# Substitutions in a minibinder against OsmY

The target is the osmotically-inducible protein OsmY from Terriglobia, possibly a single domain of it. Its binding site combines a helical face of aromatic, aliphatic and charged side chains with neighbouring strands and loops.

Target sequence: MNMAETLRNDVEQELRWDPSVCAEKIGVSVNDGVVELDGHVGSLFQKWAAERAALRVVNVTSVASEIIVDLPLDDTRTDADIAYAATSHLTWNTQVPDSIKVKVSEAWVTLTGTAEWNFQKDEAERIVRSLSGVTAVVNEIELKPKANALGVKIKIEDALKRDAQIDASNITVETSGAAVTLRGRVHSWRERNDAEHAAFGAPGVASVANLLTVTF

Starting binder, 67 residues: SVEALKKIMRELAKIFEILDKEIHRANRRVRKGDGEAEEILKELLKIKLTLLDIYFDLYEEVRRMEQ

A model of the two together, with the target as the first chain:
Amino acid sequence: MNMAETLRNDVEQELRWDPSVCAEKIGVSVNDGVVELDGHVGSLFQKWAAERAALRVVNVTSVASEIIVDLPLDDTRTDADIAYAATSHLTWNTQVPDSIKVKVSEAWVTLTGTAEWNFQKDEAERIVRSLSGVTAVVNEIELKPKANALGVKIKIEDALKRDAQIDASNITVETSGAAVTLRGRVHSWRERNDAEHAAFGAPGVASVANLLTVTF
Amino acid sequence: SVEALKKIMRELAKIFEILDKEIHRANRRVRKGDGEAEEILKELLKIKLTLLDIYFDLYEEVRRMEQ
């Protein structure tokens, strides 16, 4: 992996790590040490959170922000309008538990309740953070994980097999509690990054040690 | 008070608009090889990061006070 790809990966990881950032809406590229951010977000808060996250990364000397903020034409949307939209979108999403509750005050959305899986907590936050008029999201959803280490390993293995862009035949997944270790060989840096992202997507994962090597 | 902190955050937002315009201009000059603009850009980015840290500290404080 060259230095530009390392820097891009570091910025992408910081964006995914920061709960204030909707990383899936932010594109990252690096050219001559300049980090370029692009994409569409629903608020200035999301834009500034992404920019701050990128600026914190070691070896980032410059950030060019091309993030577009898609604000609603009607900026008078009330807290009640936001609460209704948030509740509606969460209810229609089958990955989010029905027990999640929404409270809105001055365009600040607070999520409470319980979820079995971390991806459910993350998905609820992503849905609400992308709504027009939302200034901030406070995610107080509590995790009640039930998956054991074997269940997490199996789900990660299945996810790797489903991804057409990953050759999972030489990847070994090891789990210990909430920690996951990936070992083996892949054919590209993209496959290495995709495998790490897939492991982070599994419910109950707190850390991923990526020991995959790229070979041809 | 919560209202005072929120007011400060809104004023910071106006400052970010100014900074973003100047950062955009400096970036264009750097892409054309202007070495003087490189120092200007570094200073502007340091200022922006400092103010963003303050903005998000205020955000967390307001969140804490309303709970």
């Amino acid at each position: 992996m060259n230095m530009a790809e390392t820097l891009r990966n570091d910025v992408e990881q910081e964006l995914r790590w920061d709960p204030s950032v909707c990383a899936e809406k932010i594109g990252v590229s690096v050219n001559d040490g300049v980090v370029e951010l692009d994409g569409h977000v629903g608020s200035l808060f999301q834009k500034w959170a992404a920019e701050r996250a990128a600026l914190r990364v070691v070896n980032v000397t410059s950030v060019a922000s091309e993030i577009i903020v898609d604000l609603p034409l009607d900026d008078t949307r009330t807290d009640a309008d936001i609460a209704y939209a948030a509740t509606s979108h969460l209810t229609w999403n089958t990955q989010v538990p029905d027990s999640i509750k929404v409270k809105v005050s001055e365009a600040w959305v607070t999520l409470t309740g319980t979820a079995e899986w971390n991806f459910q907590k993350d998905e609820a936050e992503r849905i609400v953070r992308s709504l027009s008029g939302v200034t901030a999201v406070v995610n107080e959803i509590e995790l009640k994980p039930k998956a054991n280490a074997l269940g997490v390993k199996i789900k990660i293995e299945d996810a790797l097999k489903r991804d057409a862009q990953i050759d999972a035949s030489n990847i070994t997944v090891e789990t210990s509690g909430a920690a996951v270790t990936l070992r083996g060989r892949v054919h590209s840096w993209r496959e290495r990054n995709d495998a790490e992202h897939a492991a982070f997507g599994a419910p109950g994962v707190a850390s991923v040690a990526n020991l995959l090597t790229v070979t041809f | 008070s919560v209202e005072a902190l929120k007011k400060i955050m809104r004023e910071l937002a106006k400052i970010f608009e100014i900074l973003d315009k100047e950062i955009h201009r400096a970036n264009r000059r750097v892409r054309k090889g202007d070495g003087e603009a490189e120092e200007i850009l570094k200073e502007l980015l340091k200022i922006k990061l400092t103010l963003l840290d303050i903005y998000f500290d205020l955000y967390e404080e307001v969140r804490r006070m309303e709970q």

All structures and outcomes here come from computation, and no affinity has been measured.

The binder starts with two helices against the target. Its A13, F16, L52, Y55 and F56 surround target W48, while its D20, K48 and D53 form salt bridges with target K47, E51 and R52, respectively. This sequence is the first running best.

## Design 1: K6F, E66M and Q67M

When K6F, E66M and Q67M are applied, contact with the target should strengthen. None of the original residues touches the target steadily. Binder F6 and M66 now rest against target W108, M66 also meets V138, and terminal M67 grazes V138, N139 and E140. Binder Y55 gains contact with target F45. Nonpolar cover for W108 plausibly helps, although no single substitution can be credited. All three are carried forward.

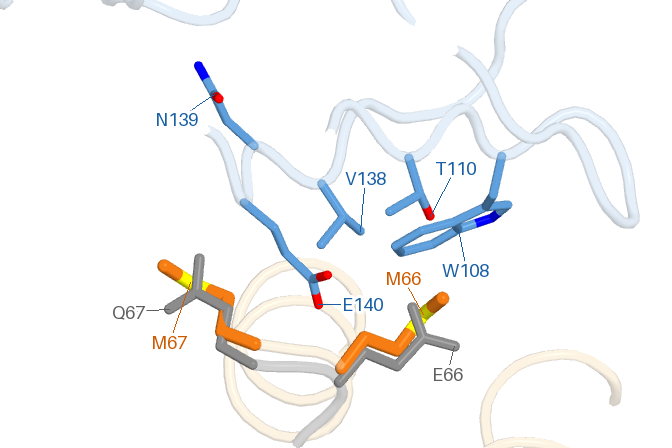
E66M and Q67M near target W108, V138, N139 and E140, with old side chains gray, new ones orange and target residues blue. In every panel, a dashed line is a polar contact in that particular model; the text goes by what most predictions agree on, which may be fewer bonds.

## Design 2: F6M, V62I and M66R

For binding the target, the combination of F6M, V62I and M66R is predicted to be detrimental. Binder positions 6 and 62 still touch target W108, but R66 leaves that ring and keeps only target V138. Reduced cover of the tryptophan may explain the decline. The running best stands.

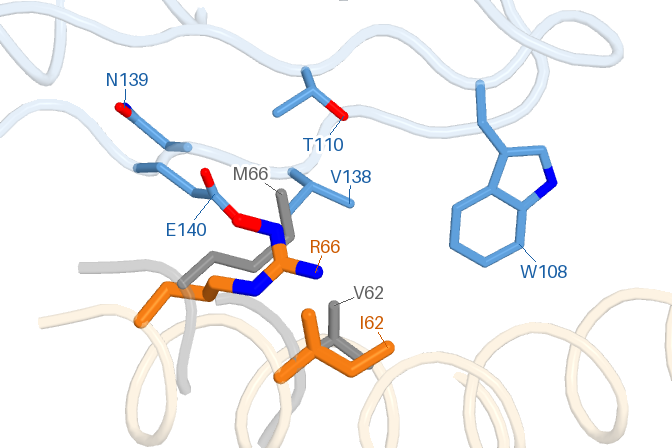
M66R and V62I near target W108 and V138.

## Design 3: D53N, F56V and M67E

Following D53N, F56V and M67E, the complex is expected to be far less stable. In the running best, binder D53 pairs with target R52, F56 lies among target F45, W48, A49 and R52, and M67 makes only glancing contacts. The variant cannot be placed reliably, so its contacts are unknown. Losing both a charge pair and a large ring is a likely cause, and the substitutions are dropped.

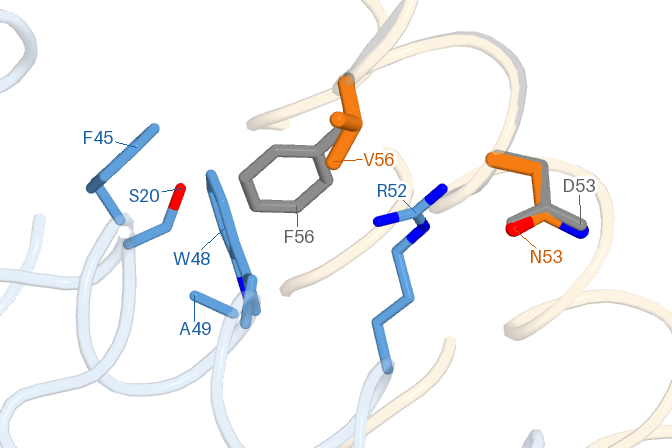
F56V and D53N overlaid on the earlier pose, with target F45, W48, A49 and R52.

## Design 4: M9Q, A13L and E17D

The M9Q, A13L and E17D variant is modelled to engage the target far less strongly than the running best. On the binder's first helix, Q9 only brushes target W108, where methionine packed, and the shorter D17 loses target L73. Binder L13 still meets target W48 but may crowd it. These effects cannot be separated, and none of the substitutions is kept.

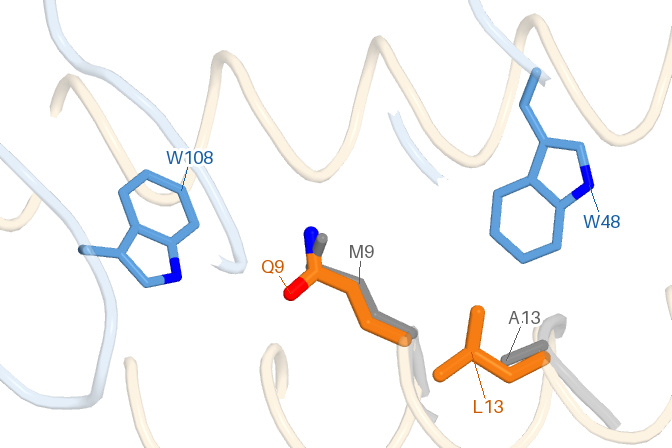
A13L and M9Q beside target W48 and W108.

## Design 5: R10N

The predicted outcome of R10N is a destabilized complex. Binder R10, on the first helix, forms a salt bridge with target E106, which the shorter, neutral asparagine scarcely reaches. The lost charge pairing probably accounts for the decline, and arginine stays.

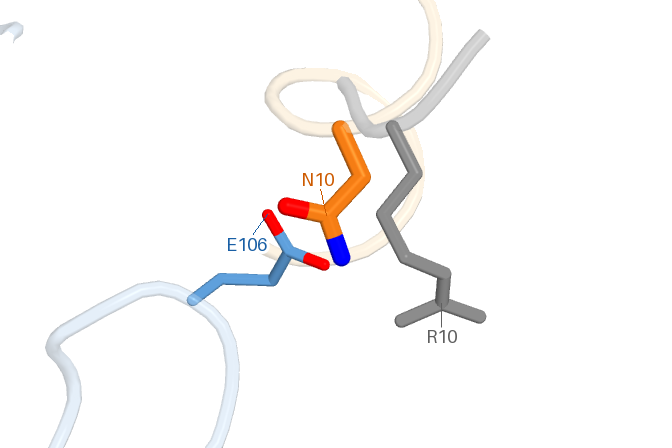
R10N beside target E106.

## Design 6: E38K and L45T

With E38K and L45T applied to the second helix, binding should strengthen. Binder K38 forms a salt bridge with target D32, where glutamate had no steady contact. Binder T45 keeps leucine's contact with target S62 and adds target L55. Binder I23 now meets target A64, and binder H24 and N27 hydrogen-bond to target E66 and E36, although binder Y55 loses target F45.

A complementary charge and a smaller side chain may together let the binder settle against the strands and loops. Both substitutions join the running best.

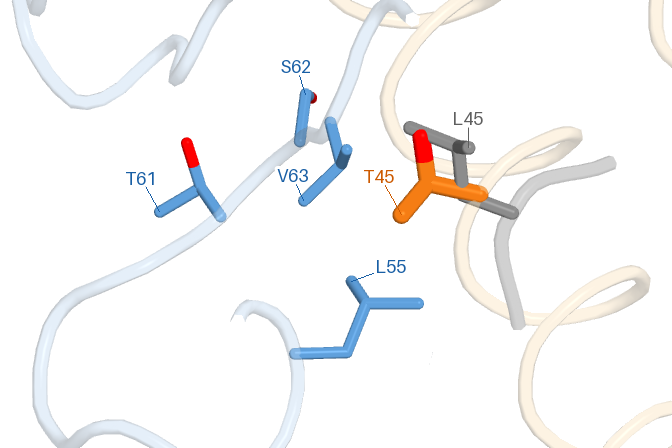
L45T among target L55, T61, S62 and V63.

## Design 7: Y55I

As far as predicted binding goes, Y55I is roughly neutral. Isoleucine touches target W48 as tyrosine does, suggesting that a ring is dispensable here. Other contacts shift: binder H24 gains target A64 and binder T45 hydrogen-bonds to target S62, while contacts with target V34 and L55 are lost. The bridge from binder R10 to target E106 also disappears, so its loss can apparently be tolerated. Tyrosine is retained.

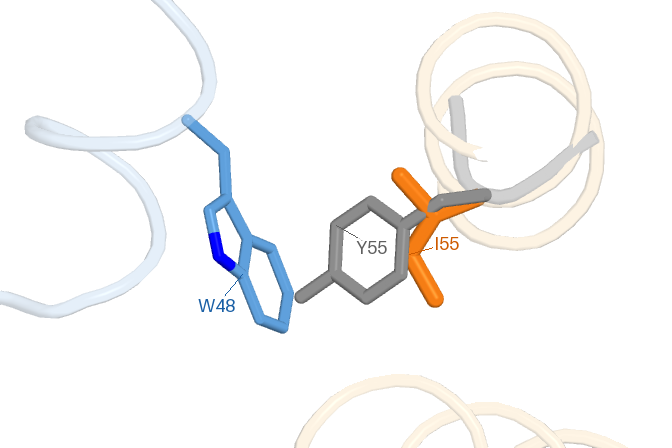
Y55I beside target W48.

## Design 8: L52I and M66E

Following L52I and M66E, the modelled complex is less stable. Binder I52 keeps leucine's contacts with target W48 and R52. Binder E66 gives up target W108 and only skims target V138 and E140. Lost packing or an acid near E140 could be responsible, as could isoleucine's branched shape. Neither substitution is kept.

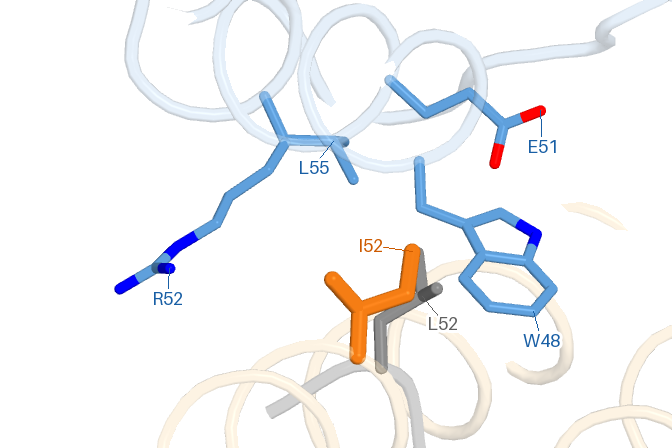
L52I among target W48, E51, R52 and L55.

## Design 9: K42R, L52F and Y55F

The K42R, L52F and Y55F variant is predicted to bind far less strongly than the running best. Binder R42 only grazes target T61 and S62, whereas lysine rested on T61, and binder F55 stays on target W48. Binder F52 extends its reach to target E51 and L55, while binder F56 loses target A49. The larger ring may disturb the central fit, despite new contacts from binder M9 and Y59, but the contacts give no firm explanation. The running best is unchanged.

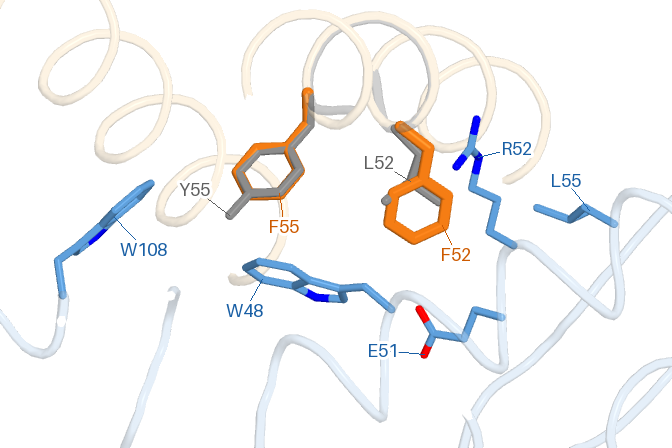
L52F and Y55F with target W48, E51, R52 and L55.

## Design 10: K42N, F56K and Y59L

The computed outcome of K42N, F56K and Y59L is a greatly destabilized complex. Binder N42 trades contact with target T61 for a hydrogen bond to S62. Binder K56 loses target F45, W48 and A49 and puts a positive charge beside R52. Binder L59 loses tyrosine's contacts with target F45, W108 and A136, and binder M66 also leaves W108. Lost aromatic packing and charge repulsion probably combine, and the design is set aside.

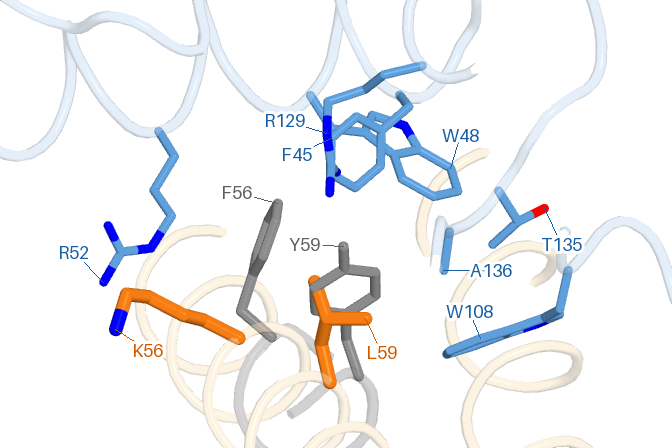
F56K and Y59L with target F45, W48, R52, W108 and A136.

## Design 11: F56Q and Y59V

When F56Q and Y59V are applied, contact with the target should weaken sharply. Binder Q56 keeps only a faint contact with target R52. Binder V59 retains target W108 but loses F45 and A136. Neither substitution adds charge, suggesting that removing these two rings is costly even without repulsion. Both aromatic residues stay.

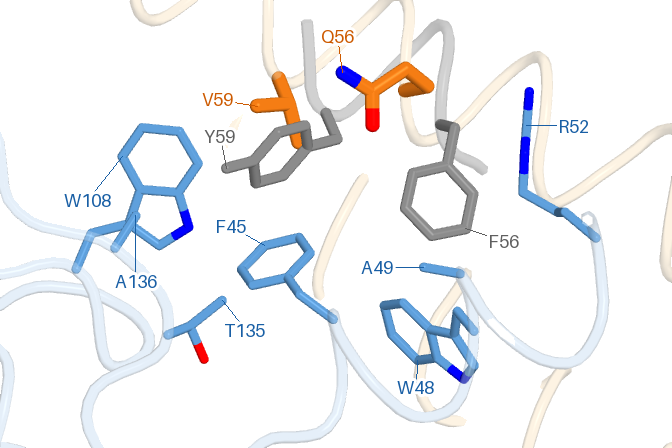
Y59V and F56Q with target F45, W48, R52 and W108.

## Design 12: F16M

For binding the target, F16M is expected to be about neutral. Methionine lies against target W48 just as phenylalanine does, so a flexible nonpolar chain seems sufficient at this first-helix position. The running best keeps F16.

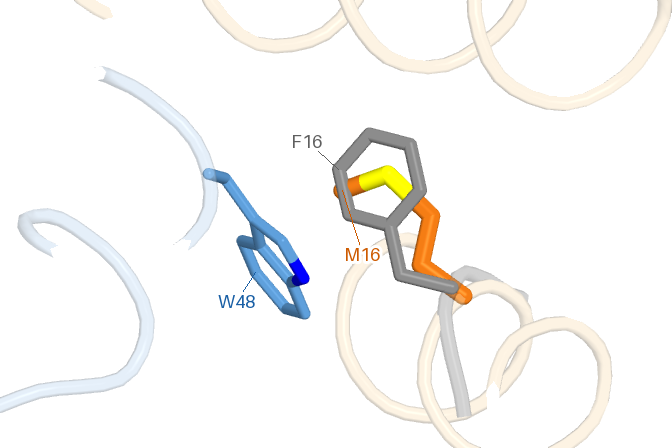
F16M beside target W48.

## Design 13: T45S

Following T45S, the complex is predicted to be more stable. Binder S45 gives up target L55, keeps S62 and hydrogen-bonds to the backbone of target V63. Binder L49 also gains target R56. Removing threonine's methyl group may let the hydroxyl approach the strand more closely. S45 is carried forward.

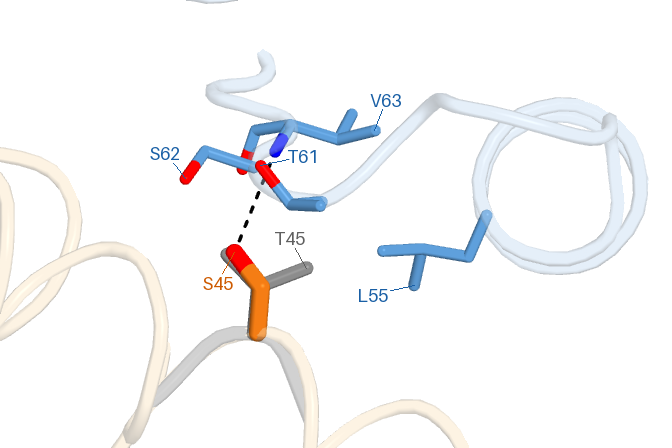
T45S among target L55, T61, S62 and V63.

## Design 14: F16Y and D53M

The F16Y and D53M variant is computed to engage the target less strongly than the running best. Binder Y16 keeps its packing against target W48 and adds hydrogen bonds to W48 and E51. However, binder M53 loses the salt bridge to target R52, and the bridge from binder D20 to target K47 also breaks. These losses appear to outweigh the gains, and neither substitution is kept.

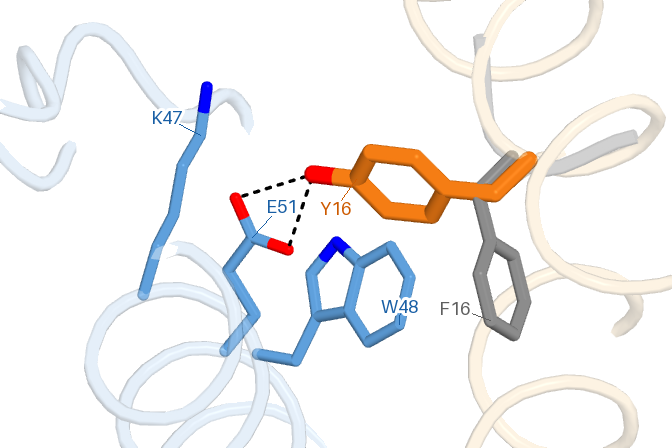
F16Y with target K47, W48 and E51.

## Design 15: A13L, S45L and K48N

The predicted outcome of A13L, S45L and K48N is a far less stable complex. The binder adopts a different pose: its L13 moves from target W48 to P19, and its L45 from target S62 and V63 to S88, H89 and W92. Binder N48 hydrogen-bonds to target H89 in place of lysine's bridge to target E51. Added bulk and lost polar anchors may disfavor the original site, though the starting binder occupies it with leucine at 45. The design is not retained.

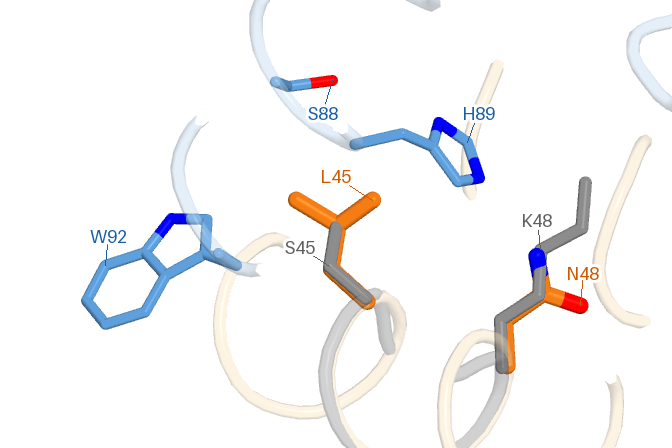
S45L and K48N with target S88, H89 and W92.

## The binder with K6F, E38K, L45S, E66M and Q67M

Design 13 is the best overall. It is predicted to bind far better than the starting binder, and its interface is modelled with confidence.

Final sequence: SVEALFKIMRELAKIFEILDKEIHRANRRVRKGDGEAKEILKELSKIKLTLLDIYFDLYEEVRRMMM

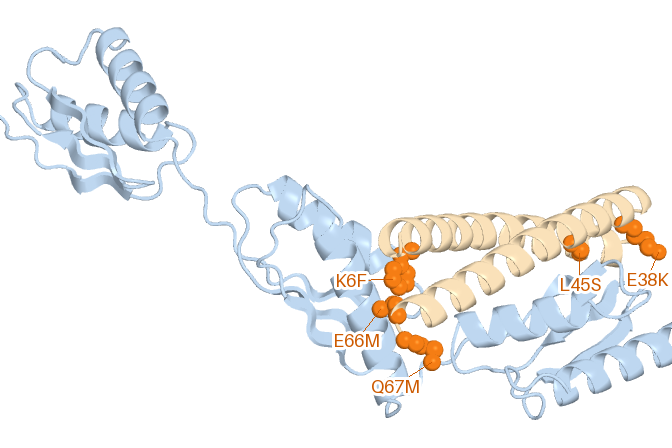
The whole final complex, with the target pale blue, the binder pale orange and side chains that differ from the start as orange spheres.

The predictions favor a nonpolar cluster around target W48 and F45, built from binder A13, F16, L52, Y55, F56 and Y59. Methionine is tolerated at 16 and isoleucine at 55. Around this cluster, they favor complementary charges: binder D20, R31, K38, K48 and D53 face target K47, E36, D32, E51 and R52, respectively. At binder position 45, a small hydroxyl side chain that reaches the backbone of target V63 fares best, while binder H24 and N27 supply further hydrogen bonds. Binder R10 and the grouped F6, M66 and M67 also appear favorable, although they are not among the final model's main contacts.

The predictions disfavor designs that remove the rings at binder positions 56 and 59, enlarge 13, 45 or 52, neutralize 10, 48 or 53, or put a charge at 66. Most of these changes occur only in combination, so their individual costs remain inferences.